# Redesigning a minibinder for a DUF448 domain-containing protein from Bacillota

Target sequence, possibly a single domain of the protein: MKERKVPMRRCIGCMESKEKHCLIRIVNCDGSLKADPKGKANGRGTYVCADNIKCLEKAFKRKSFERNLNVAVSDENKAELLRQVKELSEMNER

Starting binder sequence: GEEYEYYFDDDDQTDVQMIVYDAGLPERDKRRAQRYLERIRQSRGYRQYYYLRRIYRILLRNEGRNKNPERNRRFAREFREKLRRFYRRLQ

Here is the predicted structure of the unmutated complex.
Amino acid sequence: MKERKVPMRRCIGCMESKEKHCLIRIVNCDGSLKADPKGKANGRGTYVCADNIKCLEKAFKRKSFERNLNVAVSDENKAELLRQVKELSEMNER
Amino acid sequence: GEEYEYYFDDDDQTDVQMIVYDAGLPERDKRRAQRYLERIRQSRGYRQYYYLRRIYRILLRNEGRNKNPERNRRFAREFREKLRRFYRRLQ
Repeated sequence: MKERKVPMRRCIGCMESKEKHCLIRIVNCDGSLKADPKGKANGRGTYVCADNIKCLEKAFKRKSFERNLNVAVSDENKAELLRQVKELSEMNER
Repeated sequence: GEEYEYYFDDDDQTDVQMIVYDAGLPERDKRRAQRYLERIRQSRGYRQYYYLRRIYRILLRNEGRNKNPERNRRFAREFREKLRRFYRRLQ
């Protein structure tokens, strides 16, 4: 019987707490943000809703990654991360 | 291995930091909680648990004092669950 609660994580965009399977982990890997769909990458991480790209966009607009992960996020990193998350969101819908 | 089971997860630390920023705490309490977060980052085990309990008490003290008490009650509940899970690892 499954009685263990799934760990909850907070989306850095909308600030809602959700089960980890509803979220995509974003990790600070040596000063660059990367999507970590399997959750195995080393580094300090946070999460963003898997089904709503607007959450990632909101986090960029509010500089939430900079404040919470102490990272500088270049425009190139933003564009790449948006691409990665959008692709993962589309895969999960299948 | 030599892996410690006495570390409050970095991702959990990010979550609780987001709670501290979004709880609408009075400035004095916010600064106090932020200092505890720095201590947590620099420590392990029961020392982290001690500072987490201090932050939890700050959240409880302010739970009903701002414009959105329902949200803050949720924050406190979520914080308590993380604290309980961590405490089990210390046992």

All structures here are computed, as is every verdict on whether a change strengthens, weakens or maintains binding; none is measured.

## Design 1

Binder mutation E78→H makes predicted affinity fall sharply. In the starting design, E78 on helix 4 forms a salt bridge with target R10; with histidine, the complex cannot be modelled reliably. A largely neutral ring probably cannot replace a carboxylate against that arginine. The starting design remains the current lead.

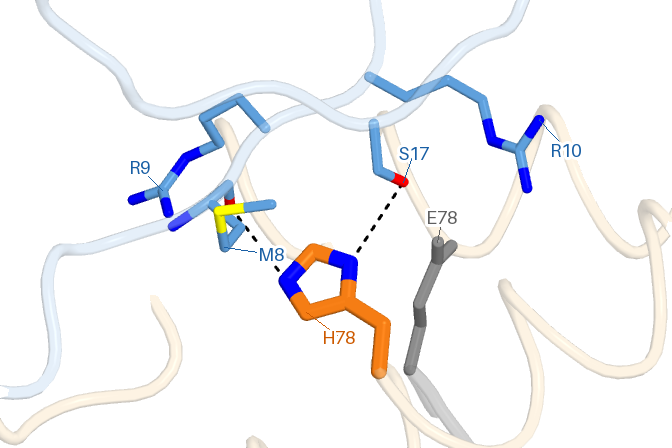
E78→H near target R9, R10 and S17, with the old side chain gray, the new one orange and target residues blue. Only one of the repeated predictions is pictured each time, with dashes for its possible hydrogen bonds; the text follows the consensus of the predictions, so the two can differ.

## Design 2

With D10→P, D11→S, Y21→M and E81→K, the binder comes out far behind in the prediction. Its placement is uncertain, so only the old contacts offer clues. Binder D10 pairs with target R44, while its neighbor D11 forms a salt bridge with target R25 and hydrogen-bonds to Y47 and the G45 backbone. Short, neutral serine is unlikely to do all that. Binder Y21 rests on target R67 and N68, and E81 has no stable partner.

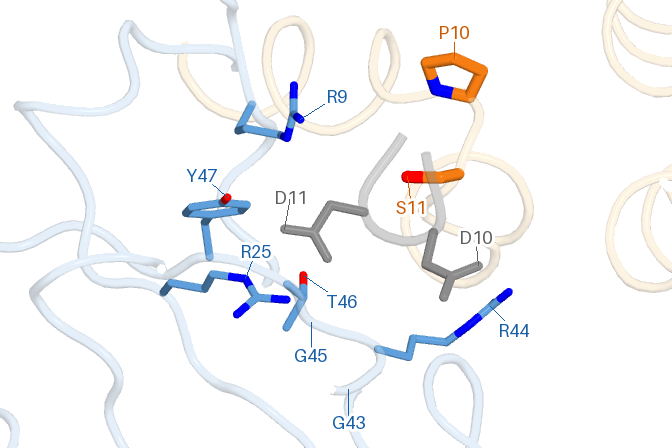
D11→S and D10→P, laid onto the earlier pose, near target R25, R44, G45 and Y47.

## Design 3

The pair I19→F and E78→N is predicted to bind much more weakly. Binder I19 packs against target R10, but the bulkier phenylalanine only grazes it, and N78 gives up the salt bridge to that same arginine. Binder Q17 and Y21 also lose hold of target N68. A new salt bridge from binder R74 to target E16 apparently cannot make up for the loosening around R10.

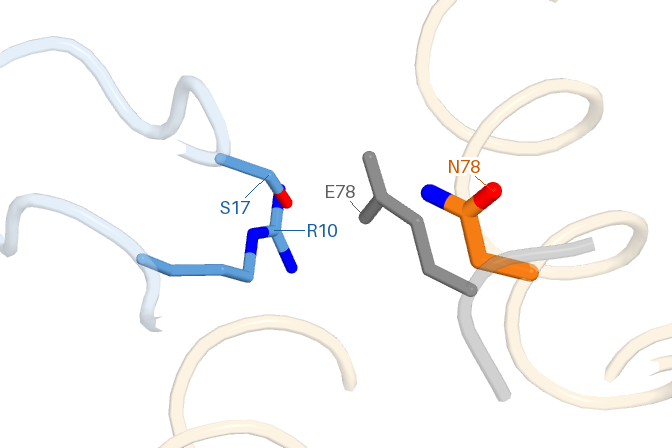
E78→N beside target R10 and S17.

## Design 4

The modelled interface deteriorates badly under T14→Q, M18→P, E78→H and K82→E, leaving no trustworthy arrangement. Binder T14 and K82 had hydrogen-bonded to the target backbone at G45 and M8, respectively, and binder M18 had lain across target R10, I12 and M15. Proline would shrink that hydrophobic contact and could kink helix 1, though E78→H was damaging enough by itself.

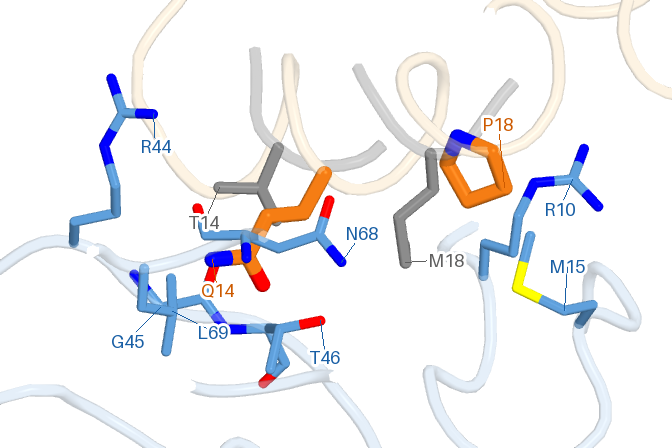
M18→P and T14→Q, laid onto the earlier pose, near target R10, M15, G45 and N68.

## Design 5

Combining D11→Q with D15→E makes the binder far less likely to bind, by the model, and no dependable complex emerges. Both aspartates sit on helix 1: D11 engages target R25, G45 and Y47, and D15 lies against target R9 and R10, hydrogen-bonding to the R10 backbone. Each replacement is a carbon longer, and glutamine is also uncharged, so these sites may demand a precise reach.

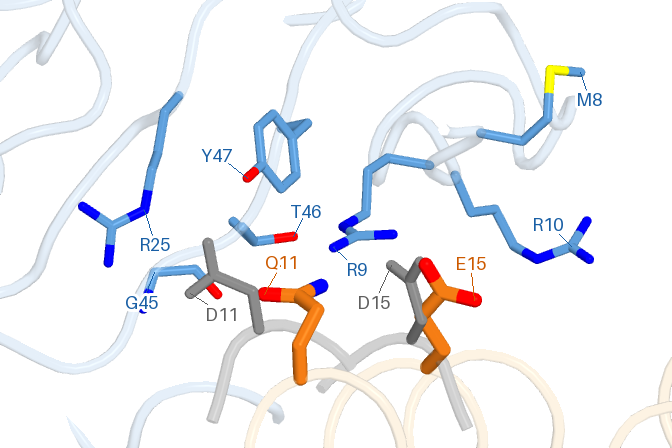
D11→Q and D15→E among target R9, R10, R25, G45 and Y47.

## Design 6

Y21→E and R85→E together raise predicted affinity. On helix 4, binder R85 only brushed target K5 and P7, whereas the glutamate forms a salt bridge with K5. On helix 1, E21 gives up most of the tyrosine's contact with target R67 and N68, and binder Q17 now packs against N68 instead of hydrogen-bonding to it. Added negative charge plausibly suits this basic surface, although the mutations' contributions cannot be separated. Both carry forward in what is now the current lead.

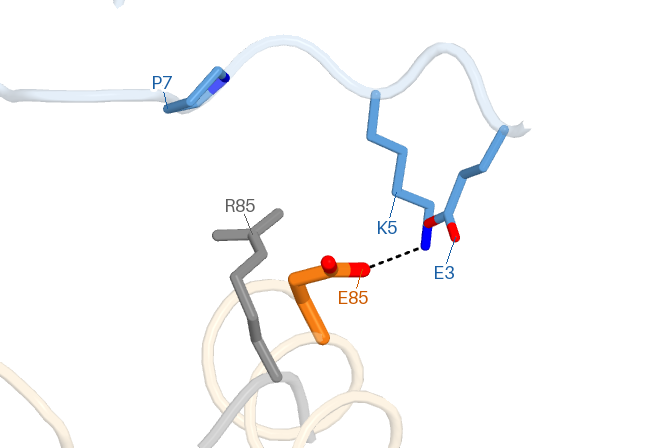
R85→E near target E3, K5 and P7.

## Design 7

With E21→Y and K82→Y, the design comes out behind the current lead in the prediction. The restored Y21 leans on target R67 again, but Y82 finds no lasting partner, forfeiting the lysine's hydrogen bond to the target M8 backbone. Binder Q17 moves from target N68 to R44. Renewed aromatic packing is seemingly not enough to offset the other changes.

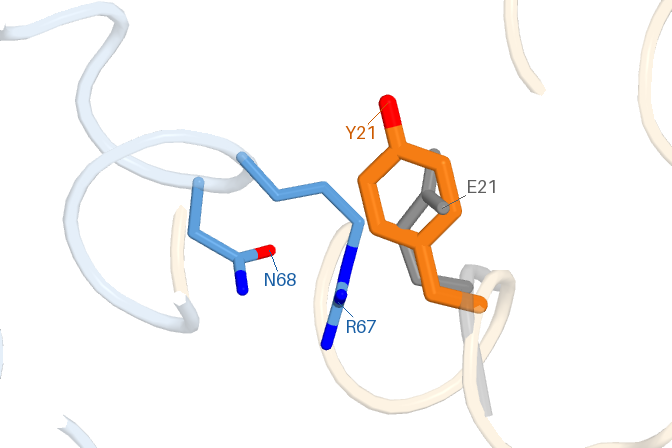
E21→Y beside target R67 and N68.

## Design 8

Predicted affinity falls with D10→Y and E85→D. Binder Y10 packs against target R44, as the aspartate did, but the shorter D85 no longer holds target K5. Binder R71 and F75 also slip off target M15. The losses lie along helix 4, which suggests, without proving, that shortening residue 85 is the costlier mutation.

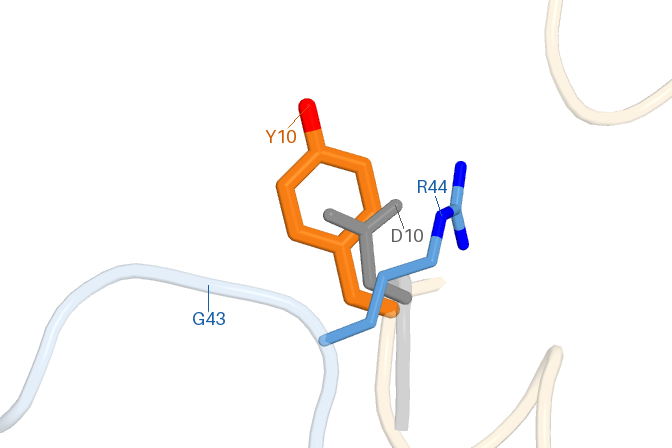
D10→Y beside target G43 and R44.

## Design 9

D10→H, D11→S, D22→I and R71→M cause a steep drop in predicted affinity, and the binder has no reliable docking position. In the current lead, binder D10 lies against target R44, and binder D22 and R71 both touch target M15. Serine again replaces the D11 carboxylate that holds target R25, G45 and Y47, making it a natural suspect, though it is not tested alone.

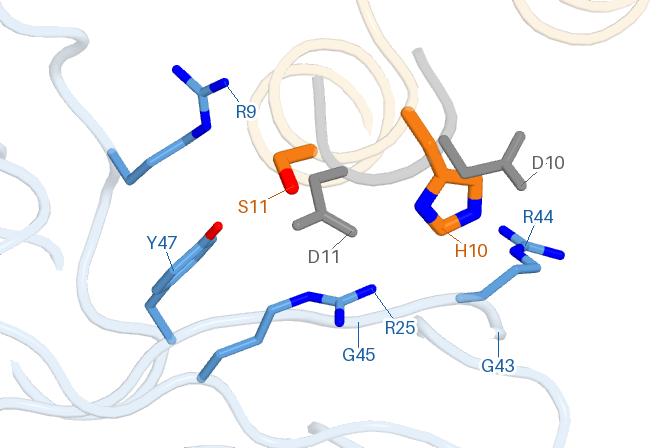
D11→S and D10→H near target R25, R44, G45 and Y47.

## Design 10

A binder carrying M18→K, I19→Y, R41→Q and R71→D is predicted to bind far more weakly. The modelled complex is too uncertain to interpret. Lysine would put a charge where binder M18 covers target R10, I12, M15 and N68, and tyrosine might crowd the contact of binder I19 with R10. Binder R71 had touched target M15. Any relief from removing binder R41, on helix 2 near the like-charged target R44, is hidden.

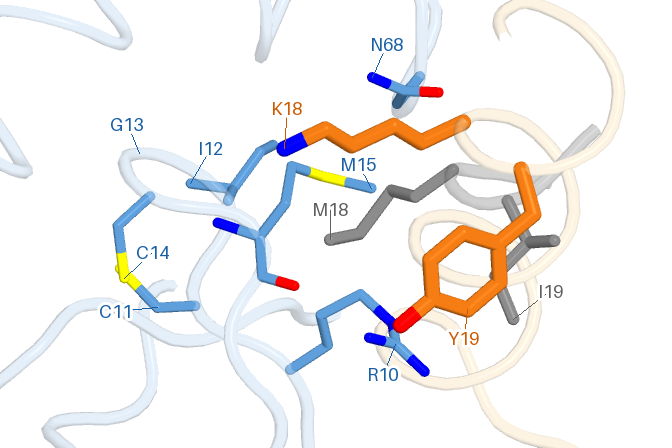
M18→K and I19→Y, laid onto the earlier pose, near target R10, I12, M15 and N68.

## Design 11

After E21→L, R41→E, E78→K and K82→L, the prediction puts the design well behind, with no credible binding geometry. Lysine at 78 would turn the attraction to target R10 into repulsion, and leucine at 82 cannot hydrogen-bond through its side chain to target M8. Binder E21 had made little contact, and whether an acid at 41 could help near target R44 stays unresolved.

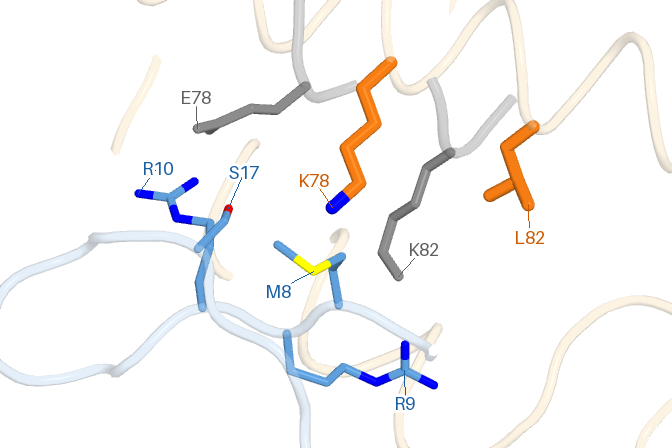
E78→K and K82→L near target M8, R9, R10 and S17.

## Design 12

Under D11→E and D15→Q, the modelled interface deteriorates severely. Binder E11 keeps the hydrogen bond to target Y47, but pairs with R9 instead of R25 and lets go of G45. Binder Q15 reaches the target R10 backbone but cannot form the aspartate's salt bridge. Binder D9 and D12 lose target R9, and binder T14 loses G45, despite a new link from binder E21 to target R67. At position 11, length appears to matter as well as charge.

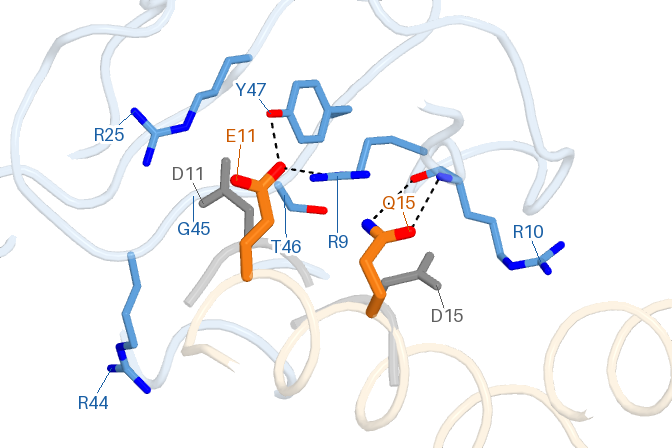
D11→E and D15→Q among target R9, R10, R25, G45 and Y47.

## Design 13

The single mutation Q17→H is predicted to bind more tightly. The glutamine on helix 1 only packed against target N68, while histidine both packs and hydrogen-bonds there, perhaps because its rigid ring holds a polar nitrogen in position. Binder D10 also gains a salt bridge and a backbone hydrogen bond with target R44, though binder R71 leaves target M15. This design becomes the current lead.

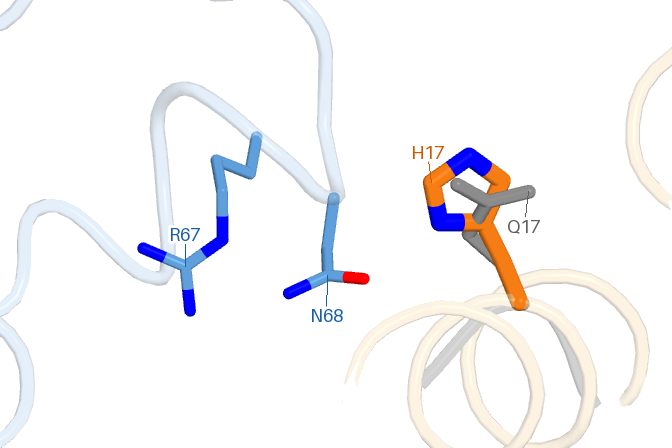
Q17→H beside target R67 and N68.

## Design 14

With D10→K and E78→V, binding becomes much less likely, by the model, which cannot place the binder with confidence. Each mutation removes an acid from a target arginine: R44 for binder D10, and R10 for binder E78. Lysine may repel R44, and valine offers R10 no charge, as with the earlier replacements at 78.

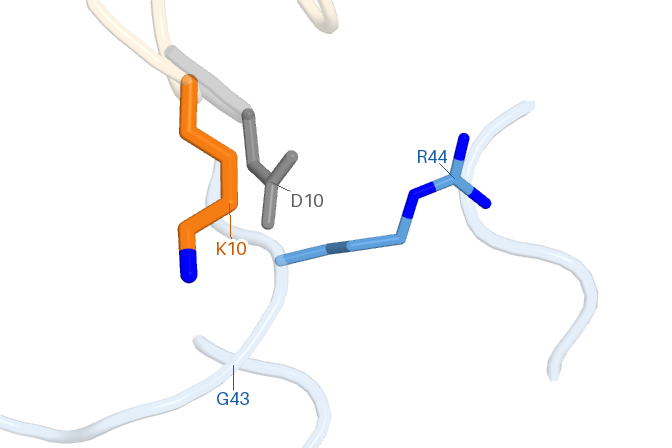
D10→K beside target G43 and R44.

## Design 15

D9→H, D12→Q, D15→N and E81→G lower predicted affinity. Binder D9, in the loop before helix 1, and binder D12 both lose their salt bridges to target R9. Binder N15 keeps only a hydrogen bond to target R10, and binder I19 stops packing there. Position 81 has no stable contact before or after. Stripping so much negative charge probably weakens the attraction to these arginines.

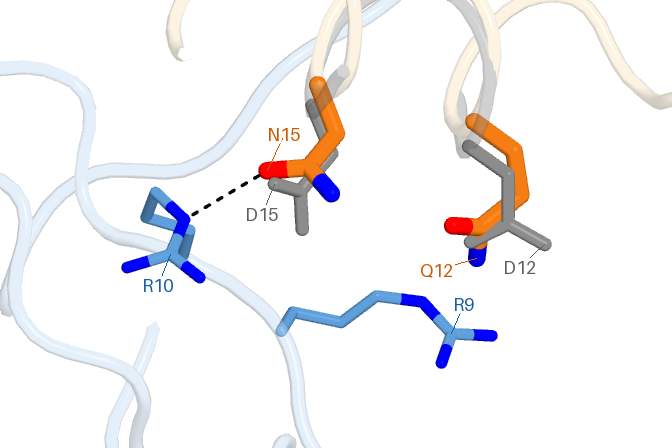
D15→N and D12→Q beside target R9 and R10.

## Design 16

The modelled interface improves with D10→Y, F75→Y, K82→R and R89→Q. Binder Y75 packs against both target R10 and M15, where phenylalanine touched only M15. Binder D15 gains packing on R10, and binder R74 hydrogen-bonds to the M15 backbone. Binder Y10 retains just the packing on target R44, and neither R82 nor Q89 holds the target.

The target R9 salt bridges and the M8 hydrogen bond disappear, so they seem dispensable here. Closer packing around R10 may explain the gain, but no mutation is isolated. The current lead now carries all four.

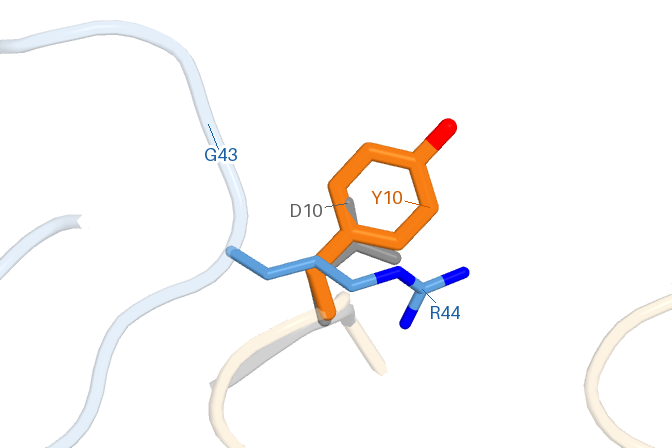
D10→Y next to target G43 and R44.

## Design 17

Y10→Q, D15→N, E21→D and Y75→K leave the design far behind in the prediction. Binder N15 trades its salt bridge with target R10 for a hydrogen bond to the backbone. Binder K75 sets a positive charge against that arginine and abandons target M15, as does binder R74. Binder Q10 stays on target R44, D21 pairs with target R67, and the R9 salt bridges return, but these peripheral contacts apparently count for less.

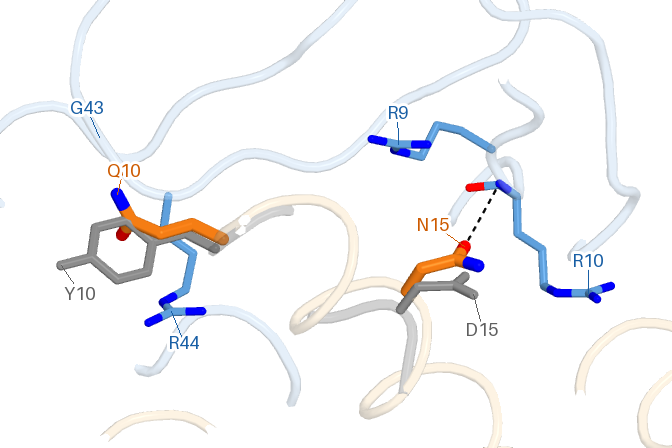
Y10→Q and D15→N near target R9, R10, G43 and R44.

## Design 18

Predicted affinity plunges with M18→I and Y75→D. Binder I18 touches the same target residues as methionine but loses its backbone hydrogen bond to N68. Binder D75 pairs with target R10 at the expense of the ring's packing on R10 and M15. Meanwhile binder D15 loses its R10 salt bridge, binder T14 leaves target L69, and binder R74 releases M15. An extra acid seems a poor substitute for a close fit.

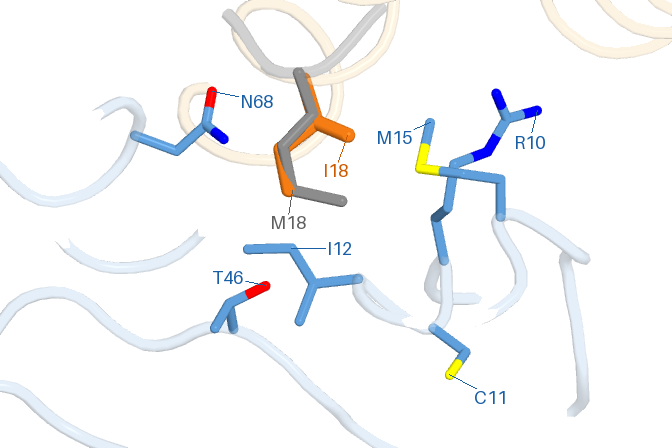
M18→I among target R10, I12, M15 and N68.

## The final design

Design 16 is the best overall, carrying D10→Y, Q17→H, Y21→E, F75→Y, K82→R, R85→E and R89→Q. It is predicted to bind much more tightly than the starting design, with a confidently modelled interface.

Final sequence: GEEYEYYFDYDDQTDVHMIVEDAGLPERDKRRAQRYLERIRQSRGYRQYYYLRRIYRILLRNEGRNKNPERNRRYAREFRERLREFYRQLQ

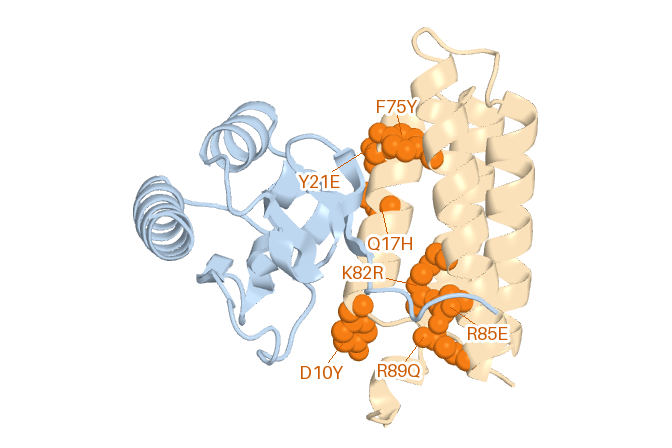
The whole final complex, with the target pale blue, the binder pale orange and side chains differing from the start as orange spheres.

## What this target wants from a binder

The predictions favor precisely placed acids supported by close packing, mainly from helices 1 and 4. Target R10 is central. It wants salt bridges from binder E78 and D15, with packing from M18, I19 and an aromatic ring at 75. Binder M18, D22 and Y75 also cover target M15.

Nearby, the predictions favor aspartate at binder position 11 for target R25, G45 and Y47, with binder T14 also bonding to the G45 backbone. Histidine at 17, facing target N68, is the one gain traced to a single mutation. Glutamates at 21 and 85 are favored as a pair, although in the final model binder E81 is the one holding target K5. Position 10 accepts aspartate or tyrosine against target R44.

The predictions disfavor removing the acid at 78, lengthening or neutralizing the aspartates at 11 and 15, replacing M18, enlarging I19, or putting a charge at 75. Apart from position 78, these warnings rest on combined mutations. Salt bridges to target R9 or R67 do not appear to compensate for a disturbed fit around R10.